# Recognition of a Trichomonas vaginalis HNH domain protein by a minibinder

Target, an HNH nuclease domain-containing protein from Trichomonas vaginalis: MQHRYFGEYQIEEGIFEEEEKHEEEEEEEEKHEEKEVWATLVADDGYEISQPYPYKIRNRETGKVLTPVLNNLGHLSLTLRNYGTISMGRLVGMQWVPNPGKKTKVRHIDGDKLNNRKENLEWF

Starting design, a minibinder of 82 residues: QSAAEQEEMMDRIEQLFGVFEMVDLALFNPGDDEEESEEYLRRFAAQPGGAATLEFLRRNRPRILRLYHAYEDGKFDLSMLQ

Co-folded model of the target and the binder:
């Protein structure tokens, strides 16, 4: 098994390859702290949703960020004040996925129900 | 009621909110799991008392949502169950 030493004393296996070029603690050159942008949630206007991914959902009045719950059907879901319980897929689909055919169901294109990026969702 | 009894009551209430979350999702939000949601509801209704429980949850949905969110807001009090 080969060992490599990089920088500080360190012994790893399985690499070997690479390492990432780490930038040591460096300040990221551009300081890519992406500014979060918030919009009213289409599903329930008592809430707001952020971009970029991962999309956060917060109560408009309190600012509390909600934590989706993984349920026995494999969906992340939230229980909203007016809408009730909604999957993250439907929540994001209603927000940003065009639905000219007025379809009623949402699916995950890659089959991963935890991947709720708008690009991974389609109405059917 | 004792502090232990109040904690036990709160635990039961949290469990009831979890049941509500699943039933409510299955009723209104089947998504790509519509067949599984229908099966979940069918199995739920087949349990002793299950159909009556579904009817109770449907009939009282607005109140259950208000209680759920009072709990989430830290404003829940056992007197609200009256």
């Amino acid at each position: 098994m080969q060992h490599r030493y990089f920088g500080e004393y360190q012994i790893e296996e399985g690499i070997f390859e690479e390492e990432e070029k780490h930038e040591e603690e460096e300040e990221e050159e551009e300081k890519h702290e992406e500014k979060e942008v918030w919009a009213t949630l289409v599903a329930d206007d008592g809430y707001e949703i952020s971009q970029p991914y991962p999309y956060k959902i917060r109560n408009r009045e309190t600012g509390k960020v909600l934590t989706p719950v993984l349920n026995n059907l494999g969906h992340l879901s939230l229980t909203l004040r007016n809408y009730g319980t909604i999957s993250m897929g439907r929540l994001v689909g209603m927000q940003w996925v065009p639905n000219p055919g007025k379809k009623t169901k949402v699916r995950h294109i890659d089959g991963d129900k935890l991947n709720n990026r708008k690009e991974n969702l389609e109405w059917f | 009621q004792s502090a232990a009894e109040q904690e036990e009551m709160m635990d039961r209430i949290e469990q009831l909110f979890g049941v509500f979350e699943m039933v409510d999702l299955a009723l209104f939000n089947p998504g790509d799991d519509e067949e599984e949601s229908e099966e979940y509801l069918r199995r739920f209704a087949a349990q002793p008392g299950g159909a009556a429980t579904l009817e109770f949850l449907r009939r009282n949905r607005p109140r259950i949502l208000r209680l759920y969110h009072a709990y989430e807001d830290g404003k829940f009090d056992l007197s609200m169950l009256q």

The site was a surface of strands and loops. The target's Asn71, Asn72, Leu73 and His75 formed one part, and the stretch from Thr79 to Ser87 another, both mixing polar groups with small nonpolar patches. Its Lys64, Arg81, Arg90, Lys105 and Lys113 supplied positive charge. The starting binder met this surface with helix 1, the following loop, the beginning of helix 2, and helix 3.

All structures and outcomes described here were predicted by computation, and none was tested in the laboratory. Each candidate carried one or more replacements and was compared with its parent, the best design up to that point.

## 1. G31A/H69F/D77T

The binder's loop residue Gly31 grazed the target's Arg90, Lys105, Val106 and Phe124, while Asp77 had no lasting contact. His69, in helix 3, lay against target Thr79, Leu80 and Arg81 and hydrogen-bonded to the backbone of Thr79 and Arg81.

The prediction for G31A/H69F/D77T: a better binder, which became the parent. Phe69 kept the same neighbors without the hydrogen bonds, Ala31 remained marginal, and Thr77 stayed clear. The binder's Leu65 gained contact with target Arg81 and Asn82, while its Leu25 left Ser87. Nonpolar packing at position 69 may have helped, but no replacement could be credited individually.

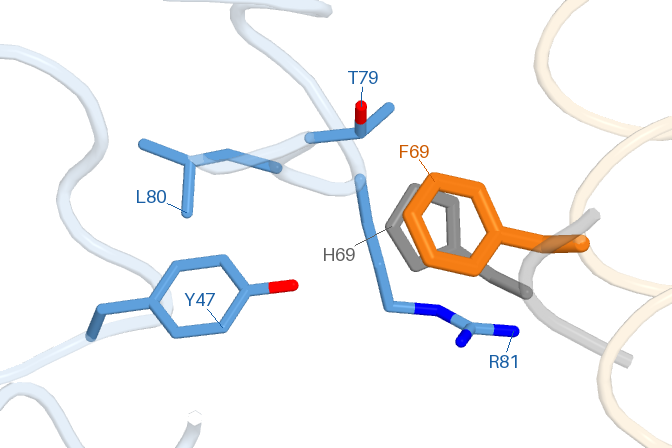
H69F beside target Tyr47, Thr79, Leu80 and Arg81, with the old side chain gray, the new one orange and the target's residues blue. Here and below, any dashes link polar atoms that lie close in one sampled model; only those that persist from model to model count as bonds in the text.

## 2. E38A

Glu38, in the binder's helix 2, made no persistent contact with the target. Scoring E38A suggested essentially unchanged binding, and the parent was kept.

Ala38 also stayed out of the interface, although the binder's Asn29 stopped resting against target Arg90. The charge at position 38 probably contributed little to recognition.

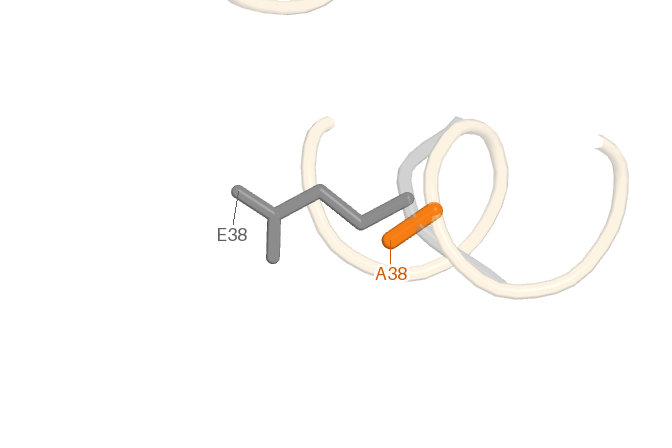
E38A, with no target residue near enough to be drawn.

## 3. M22Y

The binder's Met22, in helix 1, rested against target Asn71 and Leu73. Applied to this binder, M22Y was predicted to be strongly detrimental to binding, and it was discarded.

Tyr22 found no steady partner, and the binder moved on the target. Its Leu27 formed a backbone hydrogen bond with target Thr85 and its Asp32 engaged Tyr83, but Asp24 lost its hydrogen bonds to Thr85 and Leu25 its packing there. A rigid ring apparently could not fit where the flexible methionine had lain.

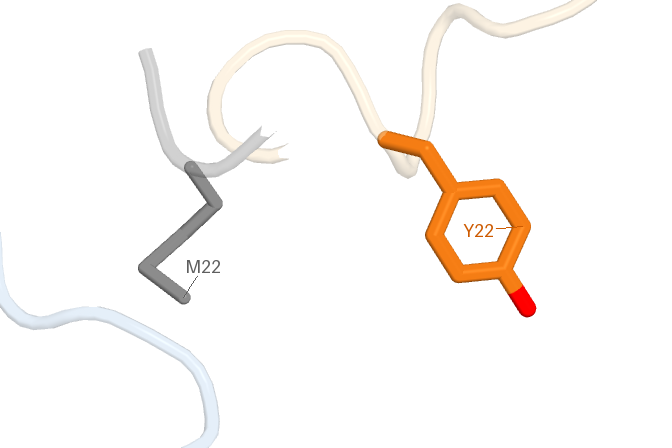
M22Y, with the old binder superposed on the new pose and no target residue near enough to be drawn.

## 4. A31Q

Ala31, in the binder's loop, only brushed target Arg90 and Lys105. For A31Q, the prediction was no appreciable change in binding, so alanine stayed.

Gln31 reached far enough to lie against target Ser87 and Arg90. The added contact may have been offset by the cost of ordering and partly desolvating a flexible polar side chain.

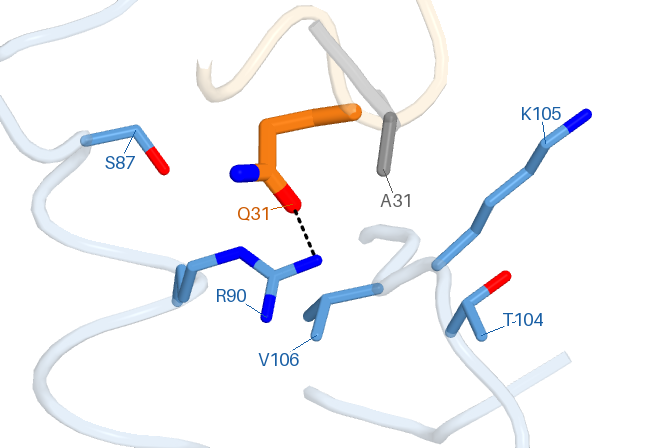
A31Q among target Ser87, Arg90, Thr104, Lys105 and Val106.

## 5. L65E

Leu65, in the binder's helix 3, sat against target Arg81, Asn82 and Gly84. Scoring L65E suggested better predicted binding, and this candidate became the parent.

Glu65 itself only skimmed target Thr79, Leu80 and Gly84. In helix 1, however, Phe20, Glu21 and Leu25 gained contact with target Thr79, Val69 and His75, respectively. The binder's Met22 left Leu73, its Asn29 left Arg90, and its Asp24 lost a hydrogen bond to the Thr85 backbone. The benefit may have come from this resettling, or from placing an acid near target Arg81; the direct contacts of Glu65 did not explain it.

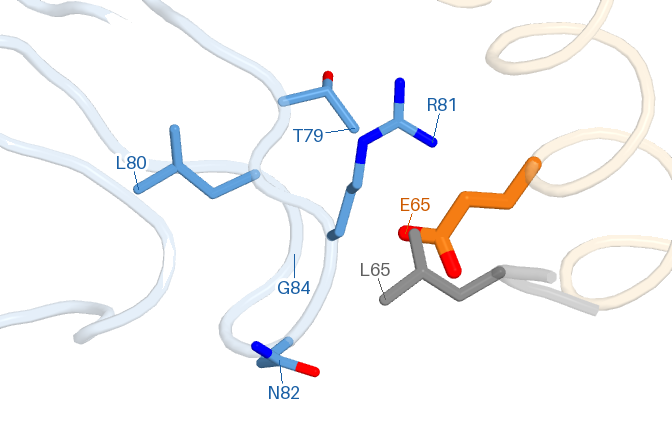
L65E beside target Thr79, Leu80, Arg81, Asn82 and Gly84.

## 6. Y40L

The binder's Tyr40, in helix 2, hydrogen-bonded to target Asn72 and leaned on both Asn72 and Leu73. In this binder, Y40L was predicted to benefit binding, and it was carried forward.

Leu40 gave up the hydrogen bond but kept the packing. The binder's Met22 now touched target Asn72 and formed a backbone-to-backbone hydrogen bond with it, while Leu25 reached target Leu73. The smaller aliphatic side chain plausibly let this target loop settle closer to helix 1, repaying the loss of a polar interaction.

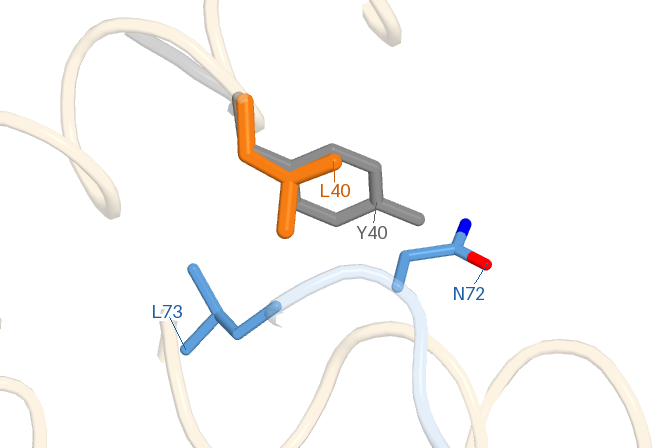
Y40L beside target Asn72 and Leu73.

## 7. M22Q/L25E/A31G

In the parent, Met22 lay along target Asn71 and Asn72, and Ala31 brushed Arg90 and Lys105. Leu25, in helix 1, nestled among target Leu73, His75, Thr85, Ile86 and Ser87.

The prediction for M22Q/L25E/A31G: a worse binder, which was set aside. Gln22 kept the methionine's contacts and added hydrogen bonds to the target backbone at Leu70 and Asn72. Glu25 hydrogen-bonded to target Asn71, His75 and Ser77 but no longer covered Thr85 to Ser87, and Gly31 only grazed Lys105. The binder's Asp33, Arg61 and Glu65 also lost interactions. The new hydrogen bonds probably failed to repay the desolvation and lost packing, although the replacements could not be separated.

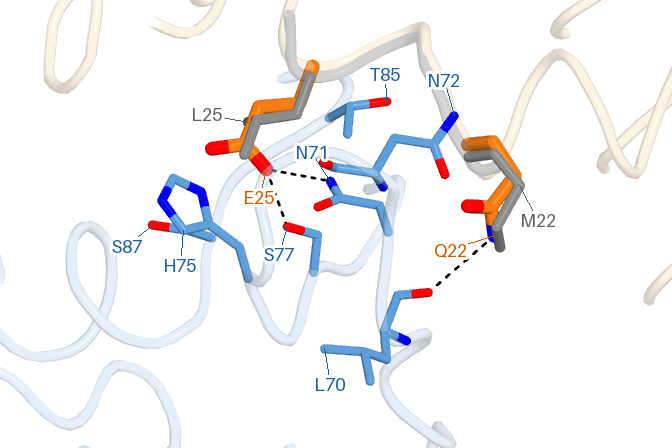
L25E and M22Q with target Leu70, Asn71, Asn72, His75, Ser77, Thr85 and Ser87.

## 8. R61N

Arg61 reached from the binder's helix 3 to hydrogen-bond with target Thr85. Scoring R61N pointed to much poorer predicted binding, and the parent stood.

The candidate could not be placed reliably on the target, so its contacts were unknown. Asparagine can also donate hydrogen bonds, but it was probably too short to span the same gap.

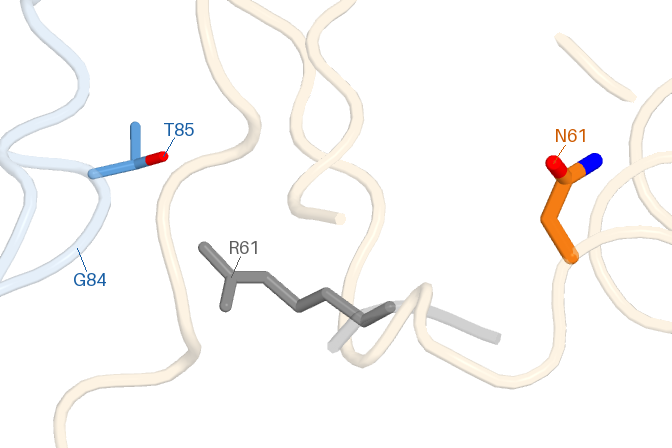
R61N, superposed on the parent's pose, with target Gly84 and Thr85.

## 9. M22K

The binder's Met22 contacted target Asn71 and Asn72, with a main-chain hydrogen bond to the latter. Applied to this parent, M22K was predicted to be highly detrimental to binding and was not kept.

No dependable arrangement of the complex emerged. Lysine resembles methionine in length and flexibility, so its charge, costly to shield from water, was the likely difficulty.

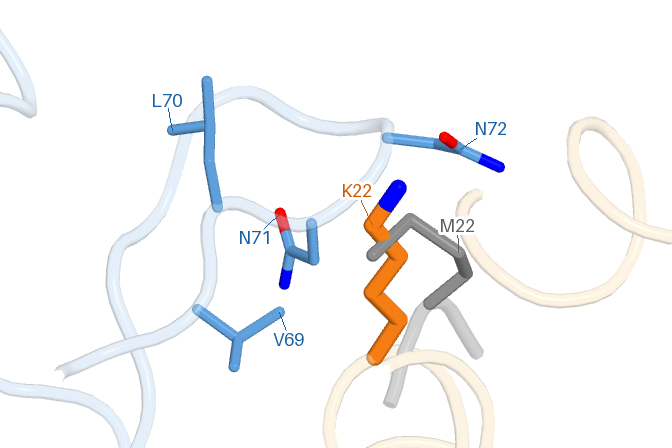
M22K beside target Val69, Leu70, Asn71 and Asn72.

## 10. L25N

The binder's Leu25 bridged two parts of the site, touching target Leu73 and His75 as well as Thr85 to Ser87. The computed verdict on L25N: a far worse binder, leaving the parent in place.

Its position on the target was uncertain. Because asparagine is close to leucine in size, the result implied a need for nonpolar character, consistent with the decline of the candidate containing Glu25.

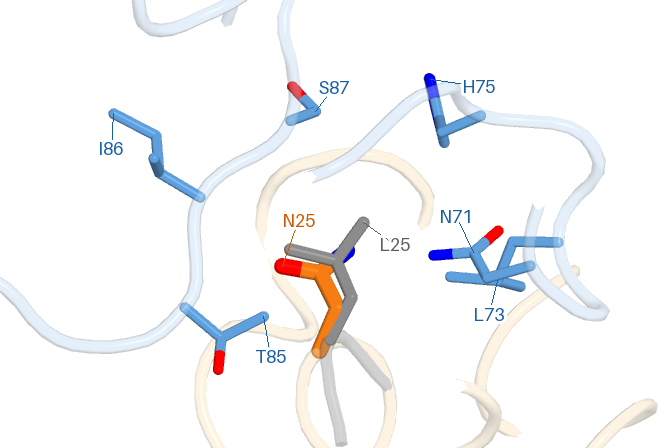
L25N, superposed on the parent's pose, among target Asn71, Leu73, His75, Thr85, Ile86 and Ser87.

## 11. F20D/F28T/D33T

In the binder's helix 1, Phe20 rested on target Thr79, and Phe28 on Gly84 and Thr85. Its loop residue Asp33 touched and hydrogen-bonded to target His75. Scoring F20D/F28T/D33T suggested far poorer binding in the model, and the candidate was dropped.

No trustworthy complex was obtained. Removing both rings presumably stripped away much nonpolar surface, and threonine may have been a poorer partner for His75, but the shares could not be assigned.

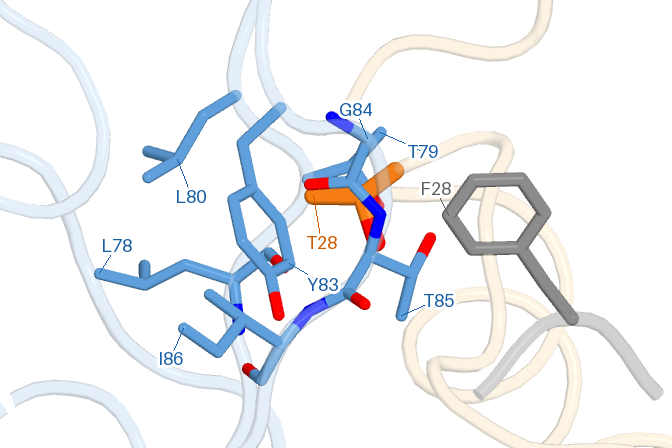
F28T, superposed on the parent's pose, with target residues including Thr79, Tyr83, Gly84 and Thr85.

## 12. V23N/F28Y/L40T

Val23, in the binder's helix 1, scarcely reached target Asn72. Its Phe28 covered target Gly84 and Thr85, and its Leu40 met Asn72 and Leu73. Together, V23N/F28Y/L40T were predicted to be very harmful to binding, and none was retained.

The binding geometry was left unresolved. Each replacement added a polar group to a hydrocarbon side chain, so desolvation was a plausible cost, though any one of them might have dominated.

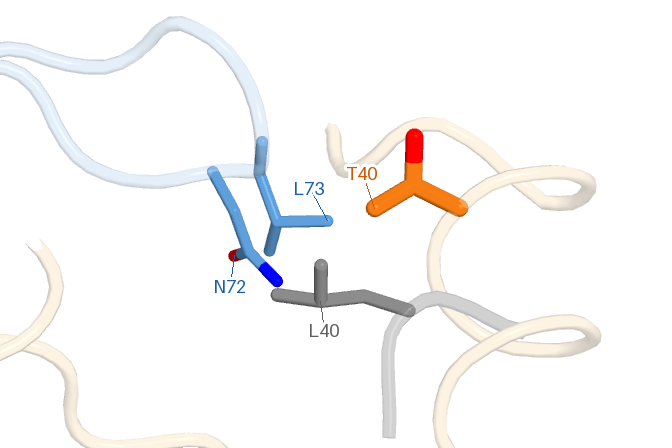
L40T beside target Asn72 and Leu73.

## 13. F20H

The ring of the binder's Phe20 lay against target Thr79. The prediction for F20H: a much worse binder, so phenylalanine remained.

There was no reliable structure from which to read new contacts. Histidine preserved a flat ring but made it smaller and more polar, which suggested that aromaticity alone was insufficient here.

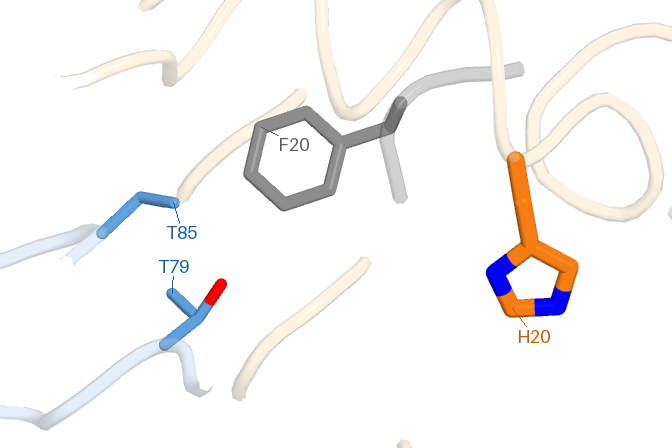
F20H, superposed on the parent's pose, with target Thr79 and Thr85.

## 14. D24E

Asp24, in the binder's helix 1, both touched and hydrogen-bonded to target Thr85. Scoring D24E indicated much weaker predicted binding, and the parent was unchanged.

The candidate found no well-defined placement. Since the charge was conserved, the extra methylene probably carried the carboxylate past its partner or crowded the interface.

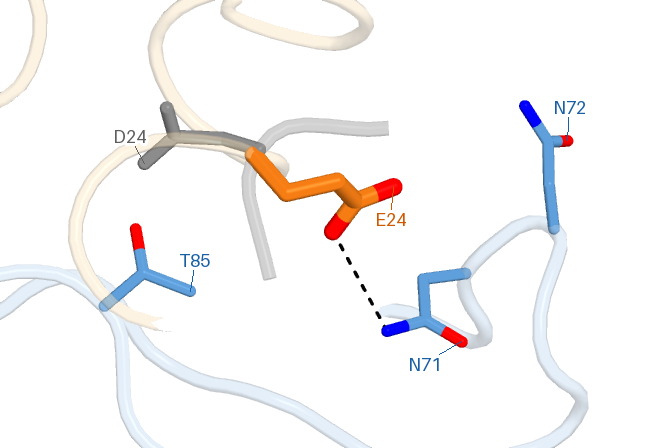
D24E beside target Asn71, Asn72 and Thr85.

## 15. E34A/E36V/E65D

In the binder's helix 2, Glu34 formed a salt bridge with target Lys105, while Glu36 paired with Lys113 and touched Leu73. Its Glu65 by then rested against target Thr79. Applied to this binder, E34A/E36V/E65D was predicted to be severely detrimental to binding and was rejected.

The complex could not be modeled with confidence. Alanine and valine cannot form salt bridges, and aspartate has less reach than glutamate; any of these changes could have contributed.

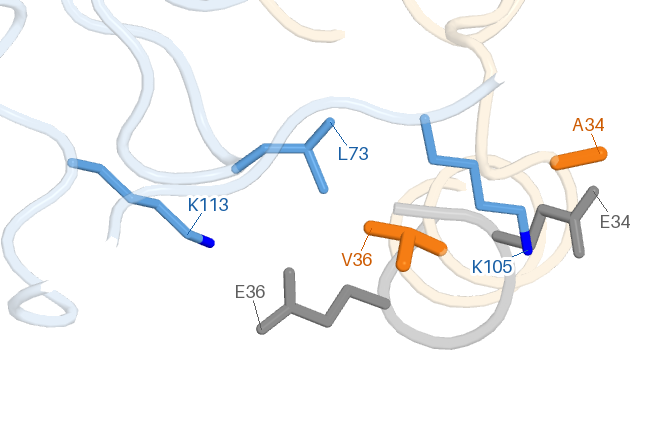
E36V and E34A, superposed on the parent's pose, with target Leu73, Lys105 and Lys113.

## 16. A31P

The binder's Ala31 made only glancing contact with target Arg90 and Lys105. For A31P, the prediction was a far worse binder, and it was not adopted.

The binder shifted, bringing Pro31 against target Leu73, His75 and Ser87. Its Asp24 and Pro30 gained hydrogen bonds to the Thr85 backbone and Arg90, respectively, and Asp32 met target Phe124. Meanwhile Phe20, Glu21 and Met22 lost their packing on target Thr79, Val69 and Asn71. As glutamine had been tolerated here, proline's restricted backbone was the likely cause, reshaping the loop at the expense of helix 1.

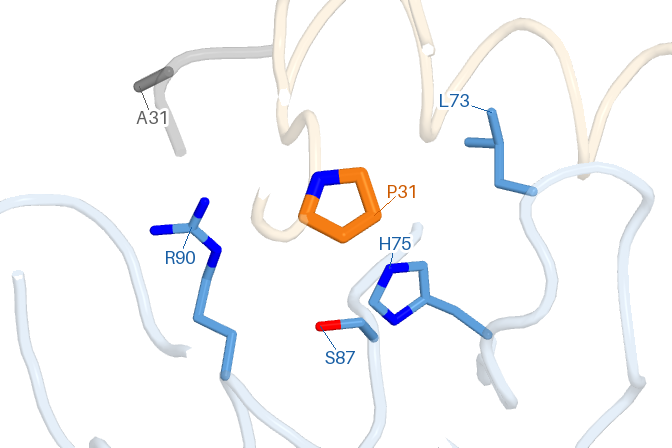
A31P, with the old binder superposed on the new pose, beside target Leu73, His75, Ser87 and Arg90.

## 17. F28L

Phe28, at the end of the binder's helix 1, lay over target Gly84 and Thr85. Scoring F28L suggested a large fall in predicted binding, and the parent was retained.

The model offered no credible placement. Glycine leaves the backbone exposed, and a broad, flat ring probably covered that surface in a way that branched leucine, although hydrophobic, could not.

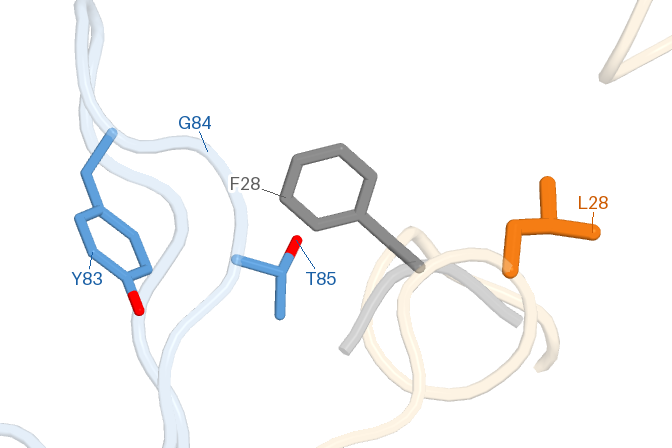
F28L beside target Tyr83, Gly84 and Thr85.

## 18. A31W/E36Y/F69W

The binder's Ala31 skimmed target Arg90 and Lys105, its Glu36 engaged Leu73 and Lys113, and its Phe69 lay against Thr79, Leu80 and Arg81. In combination, A31W/E36Y/F69W was predicted to impair binding greatly and was discarded.

New contacts could not be assigned with confidence. All three side chains grew, so crowding was plausible, as was loss of the salt bridge to Lys113; the candidate did not distinguish these causes.

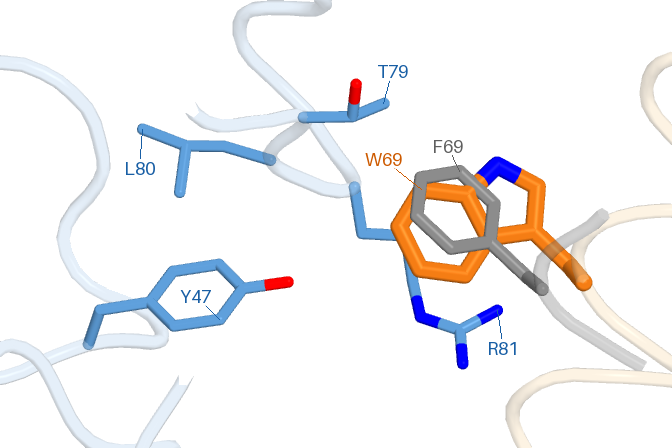
F69W beside target Tyr47, Thr79, Leu80 and Arg81.

## The resulting design

The best design was candidate 6, which carried G31A/Y40L/L65E/H69F/D77T. It was predicted to bind far better than the starting design, and its interface was modeled with confidence.

Final sequence: QSAAEQEEMMDRIEQLFGVFEMVDLALFNPADDEEESEELLRRFAAQPGGAATLEFLRRNRPRIERLYFAYEDGKFTLSMLQ

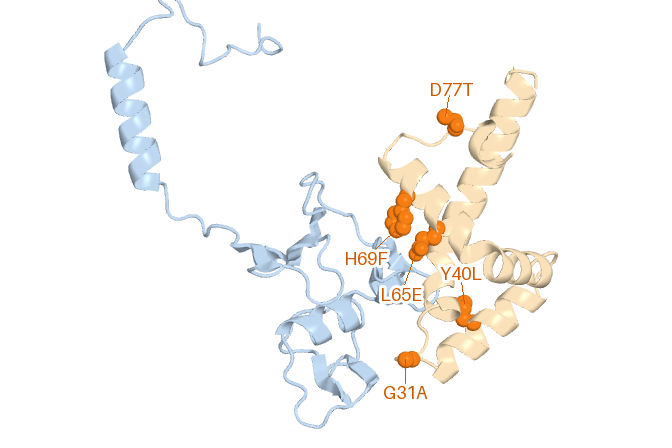
The whole final complex, with the target pale blue, the binder pale orange and side chains that differ from the start as orange spheres.

## What the target asked of a binder

The predictions favored a closely fitted, largely nonpolar face on helix 1: Phe20 against target Thr79, flexible and uncharged Met22 along Asn71 and Asn72, aliphatic Leu25 between the His75 and Thr85 regions, and flat Phe28 over Gly84. Target Thr85 was best served by polar partners of suitable reach, the binder's short Asp24 and long Arg61.

Around this core, the models preferred leucine to tyrosine at binder position 40 and glutamate to leucine at 65. They also favored designs with Phe69 against target Thr79 to Arg81, Asp33 at His75, and Glu34 and Glu36 paired with Lys105 and Lys113, although these positions were changed only in combination. The binder's Asp32 and Asp73 formed salt bridges with target Arg90 and Arg81 but were never varied. Position 38 tolerated alanine, and position 31 glutamine.

The predictions argued against proline at binder position 31, a ring or positive charge at 22, polar side chains at 20 and 25, and even the conservative-looking D24E and F28L. Overall, they favored preserving the fit of helix 1 over adding hydrogen bonds at its expense.